User: Which surface does this nanobody cover on its target, a DUF5659 domain-containing protein from unclassified Candidatus Omnitrophota?

Target: MNNSTYSTNDLWLSAFLKAKGLKIIRVEGNNRRAVFVFEDTSNRKELIEEFYNNGSVGVTLIKNAMADLKSAIFNME

Starting nanobody: QVQLVESGGGLVQAGGSLRLSCGASGTTFGIFIMGWYRQASGKQRELVASILDNGRTKYADSVKGRFTISRDNAKNTVYLQMNSLKPEDTAVYYCKAFRWERYGGEDYWGQGTQVTVSS

The predicted pose of the binder on its target:
Amino acid sequence: MNNSTYSTNDLWLSAFLKAKGLKIIRVEGNNRRAVFVFEDTSNRKELIEEFYNNGSVGVTLIKNAMADLKSAIFNME
Amino acid sequence: QVQLVESGGGLVQAGGSLRLSCGASGTTFGIFIMGWYRQASGKQRELVASILDNGRTKYADSVKGRFTISRDNAKNTVYLQMNSLKPEDTAVYYCKAFRWERYGGEDYWGQGTQVTVSS
Repeated sequence: MNNSTYSTNDLWLSAFLKAKGLKIIRVEGNNRRAVFVFEDTSNRKELIEEFYNNGSVGVTLIKNAMADLKSAIFNME
Repeated sequence: QVQLVESGGGLVQAGGSLRLSCGASGTTFGIFIMGWYRQASGKQRELVASILDNGRTKYADSVKGRFTISRDNAKNTVYLQMNSLKPEDTAVYYCKAFRWERYGGEDYWGQGTQVTVSS
């Protein structure tokens, strides 16, 4: 059951999830319409709720996650 | 509309140096990811270097230690300093600007500048 995936096109949510430890499997699409695909976890819904309800994350972790995601989509076609 | 203009290309002997510039107009430069791509005759366009809005850089393995990307947001300009040039660096070099908001991205390309490295 933990082999399912969760996908989103929201860069900020994706950076938050990555910073919280969810494993990104791949980025699909192109640089204008990218979808970030994560390995799903049992706490994914709770993390999403945290994101929308004034959640917290380490500043360096989310900065690095944003940089990694932006770099990945920059070179997509 | 965002417009990018590259300059600084030319003919140079192997081992030489060139500095490419890419000026942007029509927008606030600091929110963009900037980069340089190159396309040699008969090959696919490849990423050479990129610089994020926060200053983080990335380089192709083939240019690490020889090329340096930098940006001056006050002048809306990105630079590529190319040292220790090799004939394999011969290509048309393109500037790219890209931004991603929350749900989508936009990219813009310059028209390119030729770099030719003679042996």

Model: The binder's CDR1, CDR2 and framework cover the target helix bearing K70, I73 and F74, while CDR3 reaches the target segments around D10 and R32. Numbering is sequential along each chain, with no antibody scheme. All structures and binding effects here are computed, not measured. Each step modifies the reference, the best design so far.

User: Is the D53E variant going to bind worse?

Model: No, about equally, the prediction says. Either acid at this CDR2 position forms a salt bridge with target K70. The start remains the reference.

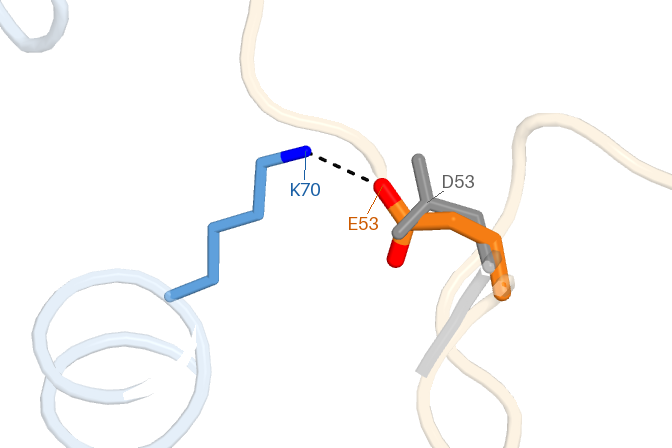
D53E beside target K70, with the old side chain gray, the new one orange and the target blue. In every panel, a dashed line is a polar contact in that particular model; the text counts only contacts that most of the models share.

User: Do I33D, N54V, F98T and G105E impair binding?

Model: Yes, predicted binding is impaired, so they are dropped. Binder I33 and F98 normally cover target F74, which polar replacements may suit poorly. The variant cannot be placed reliably, however, and no swap is isolated.

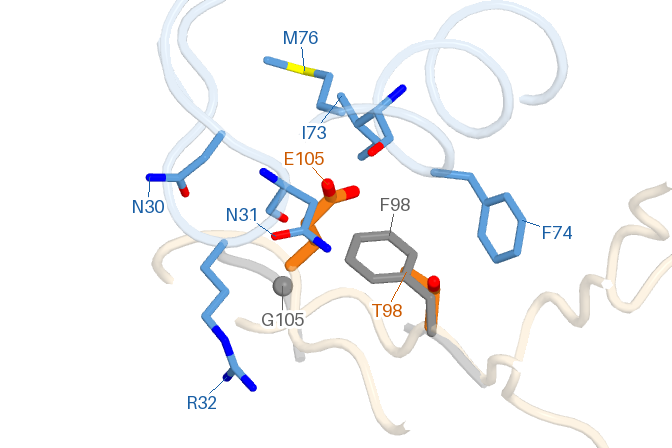
G105E and F98T laid onto the earlier pose, near target N31, R32, I73 and F74.

User: Does I33M raise, lower or preserve binding?

Model: It preserves predicted binding. In CDR1, methionine lies against target K70 and F74 as isoleucine does, one hydrophobic chain replacing another. The reference stands.

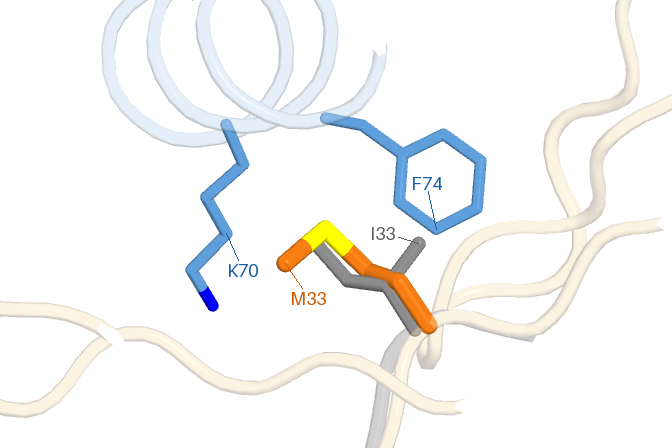
I33M with target K70 and F74.

User: Do R56L, F98G, W100Y and R102G improve complementarity?

Model: No, modelled binding worsens, and the set is discarded. It removes the arginines that pair with target D68 and D10 and shrinks two CDR3 residues touching target I73. With the pose uncertain, any of these could matter.

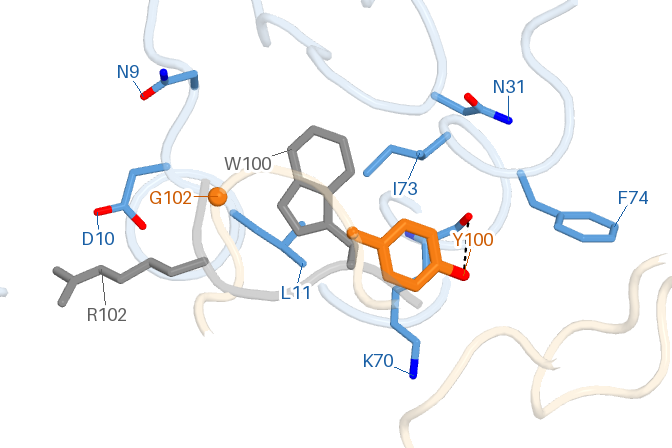
W100Y and R102G near target D10, L11, N31 and I73.

User: Tell me whether F98L, E101T, R102Y and E106Y improve affinity.

Model: No, predicted affinity is steady, and the reference stays. Within CDR3, L98 keeps phenylalanine's partners, while positions 101 and 106 have little contact before or after. Binder Y102 gives up the salt bridge to target D10 but meets target W12, perhaps in compensation.

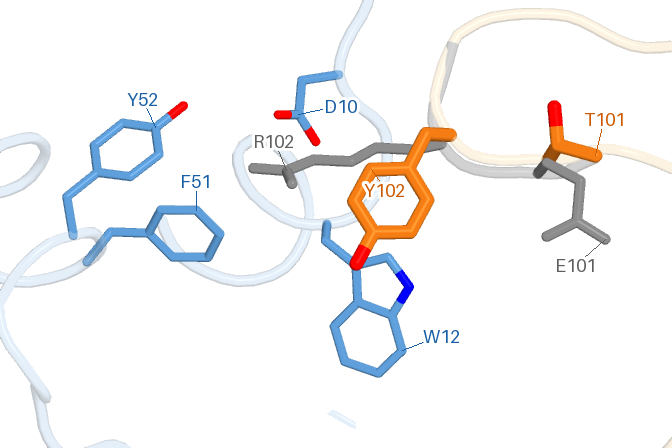
R102Y and E101T with target D10, W12, F51 and Y52.

User: Is a variant with F32I, D53E, F98L and Y103F going to bind worse?

Model: No, it is predicted to bind far better, and all four swaps enter the reference. In CDR1, I32 rests against target K70, where F32 has no lasting contact. Binder E53, L98 and F103 keep their predecessors' partners. Elsewhere, binder L52 gains target K70, and binder K96 and D107 add contacts with target N31, though some other packing is lost. No single swap can take the credit.

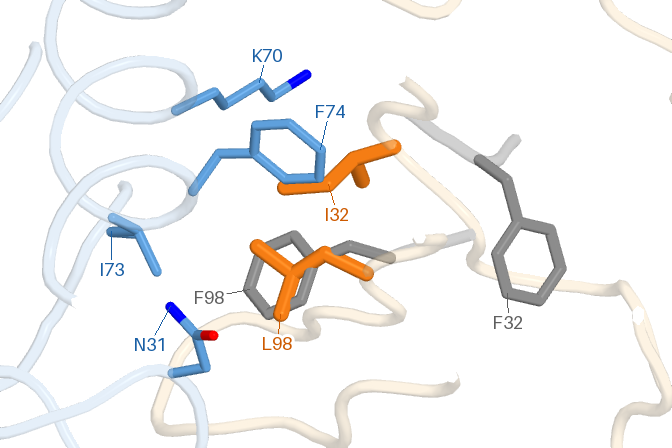
F98L and F32I with target N31, K70, I73 and F74.

User: Does D107F impair binding?

Model: No, computed binding is left intact, though the swap is not kept. This CDR3 change removes an acid near target E77 and adds packing with target I73 and a backbone hydrogen bond to target N31. Contacts lost by binder K96, L98 and W100 may offset that.

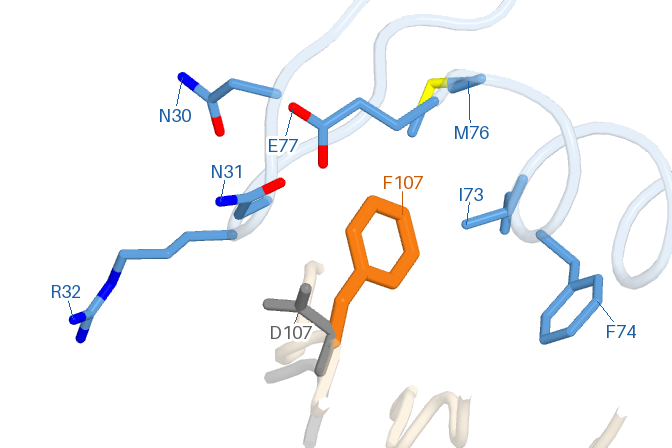
D107F near target N31, R32, I73 and E77.

User: Indicate whether L52I, E53P, L98I and G105L raise, lower or preserve binding.

Model: They lower predicted binding sharply and are dropped. No dependable pose emerges. Proline cannot keep the salt bridge to target K70, and leucine may crowd the spot where binder G105 bonds to target R32's backbone.

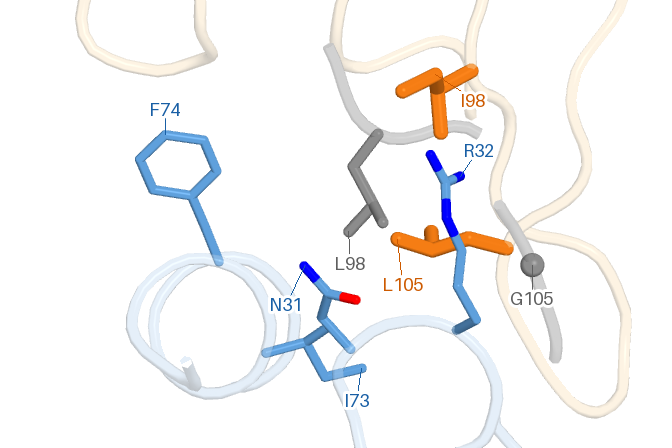
G105L and L98I with target N31, R32, I73 and F74.

User: Does I32Q improve the fit at the interface?

Model: No, modelled binding is about unchanged, so I32 stays. Glutamine also lies against target K70, suggesting that this position tolerates polarity, although binder L52 and E53 lose their contacts with that lysine.

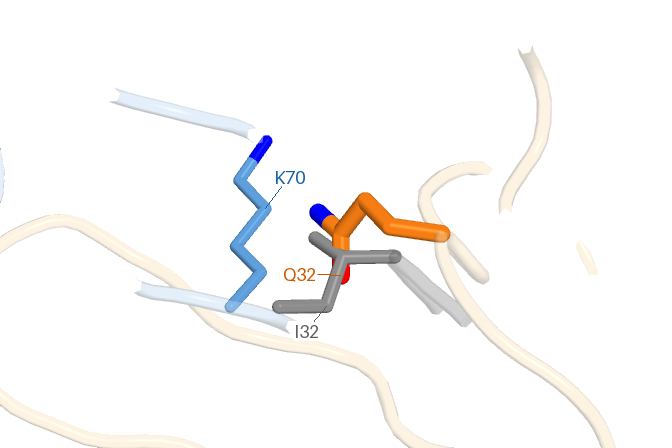
I32Q beside target K70.

User: Tell me whether W100M, R102Y, F103Y and D107T improve affinity.

Model: No, predicted affinity drops steeply, and the reference holds. Binder W100 normally nestles among target L11, N31 through A34, and I73. Losing its broad ring along with binder R102's charge may unseat CDR3, but the variant's placement is unresolved.

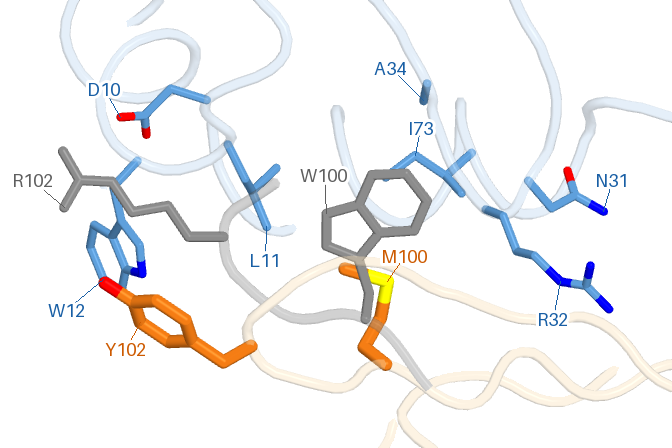
W100M and R102Y near target D10, L11, W12, A34 and I73.

User: Is a variant with S50Y, W100T, R102W and F103W going to bind worse?

Model: Yes, far worse by prediction, so it is set aside. Threonine is much smaller than binder W100, while the other swaps add bulk near target F74 and D10. A poor fit is plausible, though there is no trustworthy pose to show it.

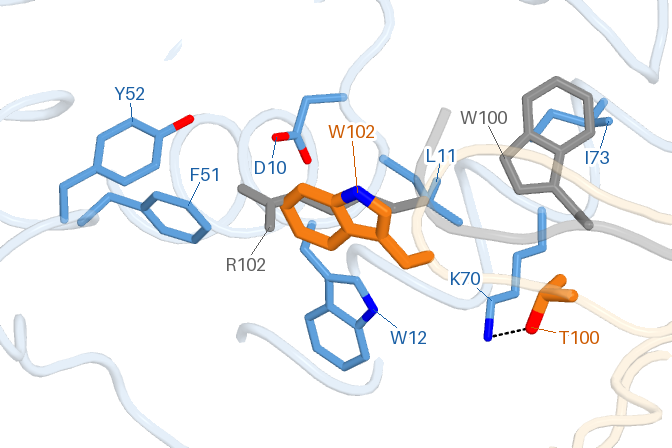
W100T and R102W near target D10, L11, W12 and I73.

User: Does R102G alone impair binding?

Model: Yes, predicted binding is severely impaired, so arginine stays. It forms a salt bridge with target D10, lies against target W12 and bonds backbone to backbone with target L11. Glycine only grazes that area, and binder W100 loses target N31, R32 and R33, suggesting that arginine helps seat the loop.

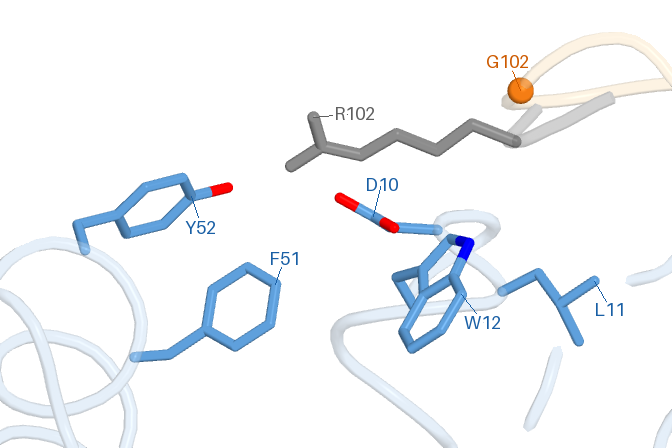
R102G with target D10, L11, W12, F51 and Y52.

User: Does R102Y alone raise, lower or preserve binding?

Model: It greatly lowers computed binding and is rejected. The same contacts disappear as with glycine, so bulk alone seems insufficient. Tyrosine is tolerated in the earlier combination, where the backbone bond to target L11 survives, so its cost apparently depends on the surrounding sequence.

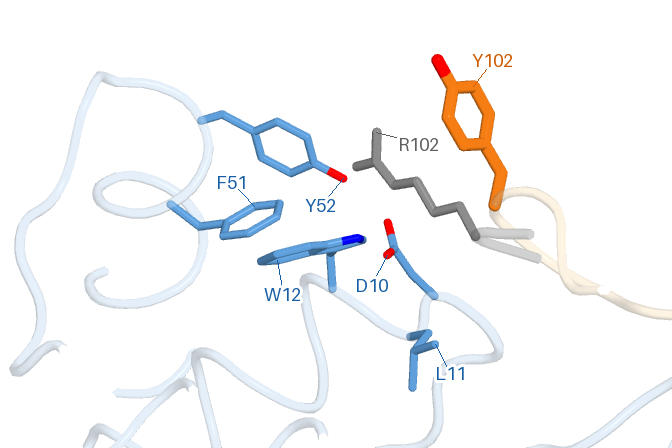
R102Y with target D10, L11, W12, F51 and Y52.

User: Does F103Q improve complementarity?

Model: No, modelled binding becomes far worse, and F103 stays. Glutamine still touches target N9 and D10, but binder W100 again loses target N31 through R33. The aromatic ring may help hold CDR3 in shape.

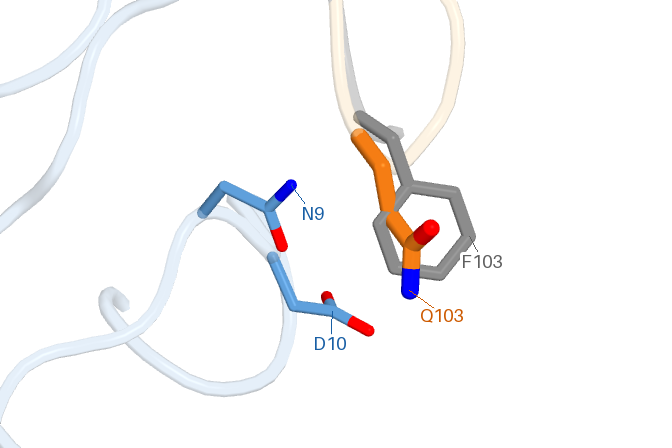
F103Q beside target N9 and D10.

User: Tell me whether I32F, I33M, W100Y and R102G improve affinity.

Model: No, predicted affinity drops, and none is kept. Binder position 32 loses target K70 as M33 gains it, and binder Y100 hydrogen-bonds to target A34's backbone but leaves target R32 and R33. Binder G102 keeps only the backbone bond to target L11. The losses seem to outweigh the gains.

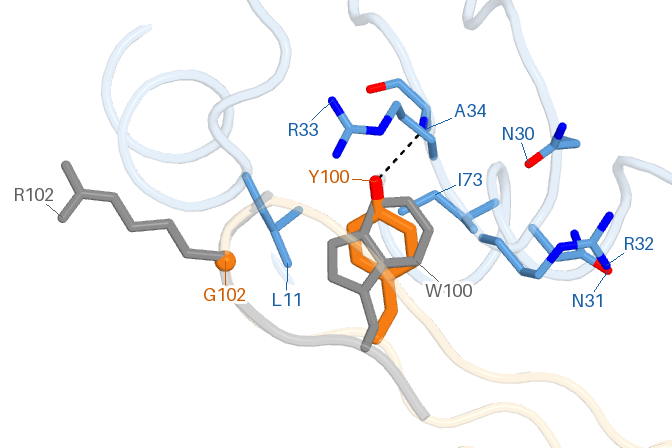
W100Y and R102G near target L11, N31, R32, A34 and I73.

User: Is a variant with I33N, L52F, R102P and F103R going to bind worse?

Model: Yes, it is expected to bind far worse and is discarded. Proline lacks both arginine's charge for target D10 and a backbone NH, which may disrupt pairing with target L11. With several swaps and no settled pose, the cause remains open.

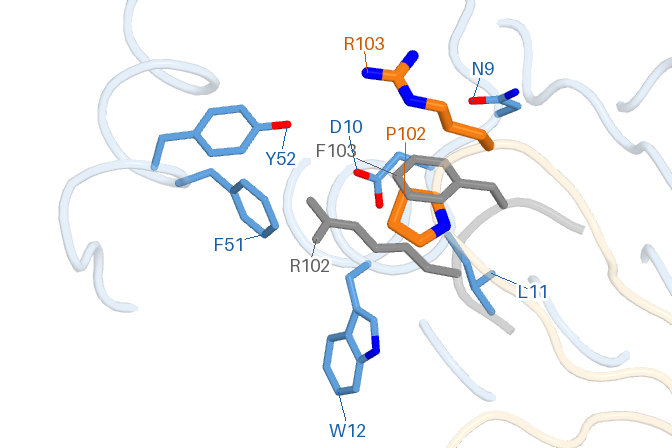
R102P and F103R near target N9, D10, L11 and W12.

User: Does D107L impair binding?

Model: Yes, predicted binding suffers greatly, so D107 stays. Leucine still touches target N31, while binder K96 loses its hydrogen bond there. D107F loses that bond too without a penalty, so the contacts do not fully explain this.

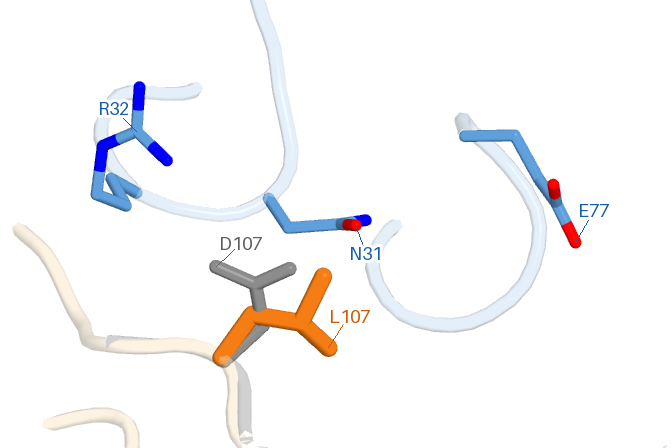
D107L with target N31, R32 and E77.

User: Indicate whether L52N raises, lowers or preserves binding.

Model: It raises predicted binding greatly and joins the reference. The pose shifts, and this CDR2 residue trades target A67 and K70 for F74. Binder Y37 and L47, in the framework, release F74, while binder K58 hydrogen-bonds to its backbone. Binder R56 gains a hydrogen bond to target S71, and binder I32 reaches target I73. The benefit probably comes from this wider rearrangement.

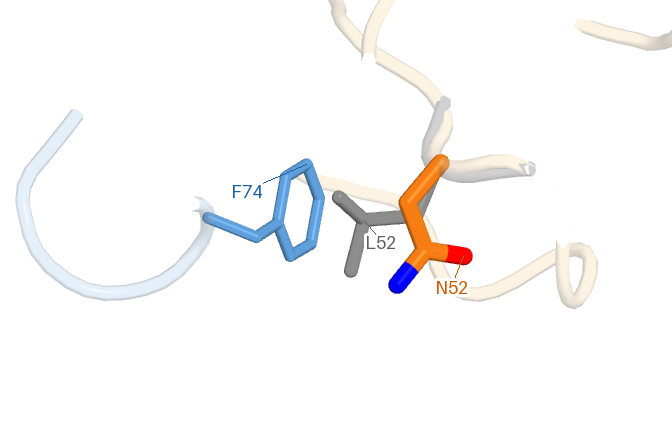
L52N beside target F74, with the old binder laid onto the new pose.

User: Do I33D, L98T, G105S and D107K improve complementarity?

Model: No, modelled binding worsens drastically, and the reference is unchanged. The pose is uncertain, but aspartate would put charge against target F74, and lysine would replace binder D107's salt bridge to target R32 with likely repulsion.

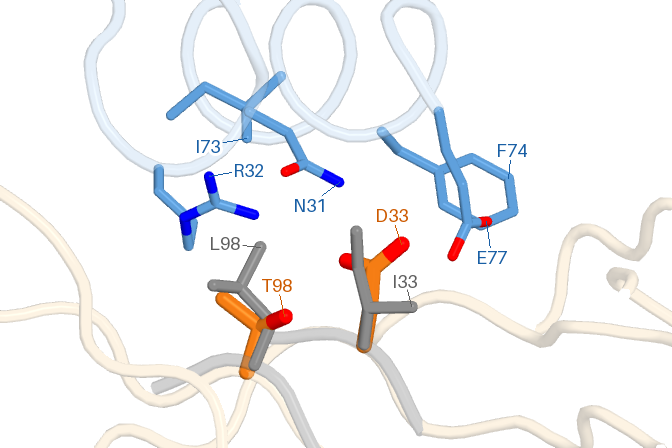
I33D and L98T laid onto the earlier pose, near target N31, R32, I73 and F74.

User: Which design comes out best, and what does this target want?

Model: The best carries F32I, L52N, D53E, F98L and Y103F, and is predicted to bind far better than the start, with a confidently modelled interface.

Final nanobody: QVQLVESGGGLVQAGGSLRLSCGASGTTFGIIIMGWYRQASGKQRELVASINENGRTKYADSVKGRFTISRDNAKNTVYLQMNSLKPEDTAVYYCKALRWERFGGEDYWGQGTQVTVSS

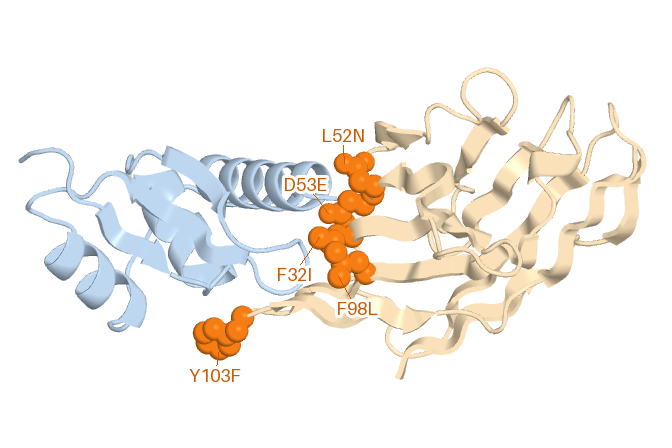
The final complex, with the target pale blue, the binder pale orange and side chains that differ from the start as orange spheres.

The predictions favor a CDR3 with broad, aromatic W100 between target L11 and I73, positive R102 at target D10, and aromatic F103 beside target N9. Binder L98 touches target N31, while small G105 and acidic D107 hold target R32 through its backbone and its charge.

Along the target helix, they favor hydrophobic binder I33 and compact, polar N52 at target F74, with binder I32 and acidic E53 at target K70. Binder R56 and K58 supply hydrogen bonds.

Methionine at binder position 33, glutamine at 32 and phenylalanine at 107 appear tolerated in the designs where they are tried. The predictions argue against R102G, R102Y, F103Q and D107L as single swaps. Shrinking binder W100 or making position 33 polar also looks unfavorable, though that evidence comes only from combined swaps.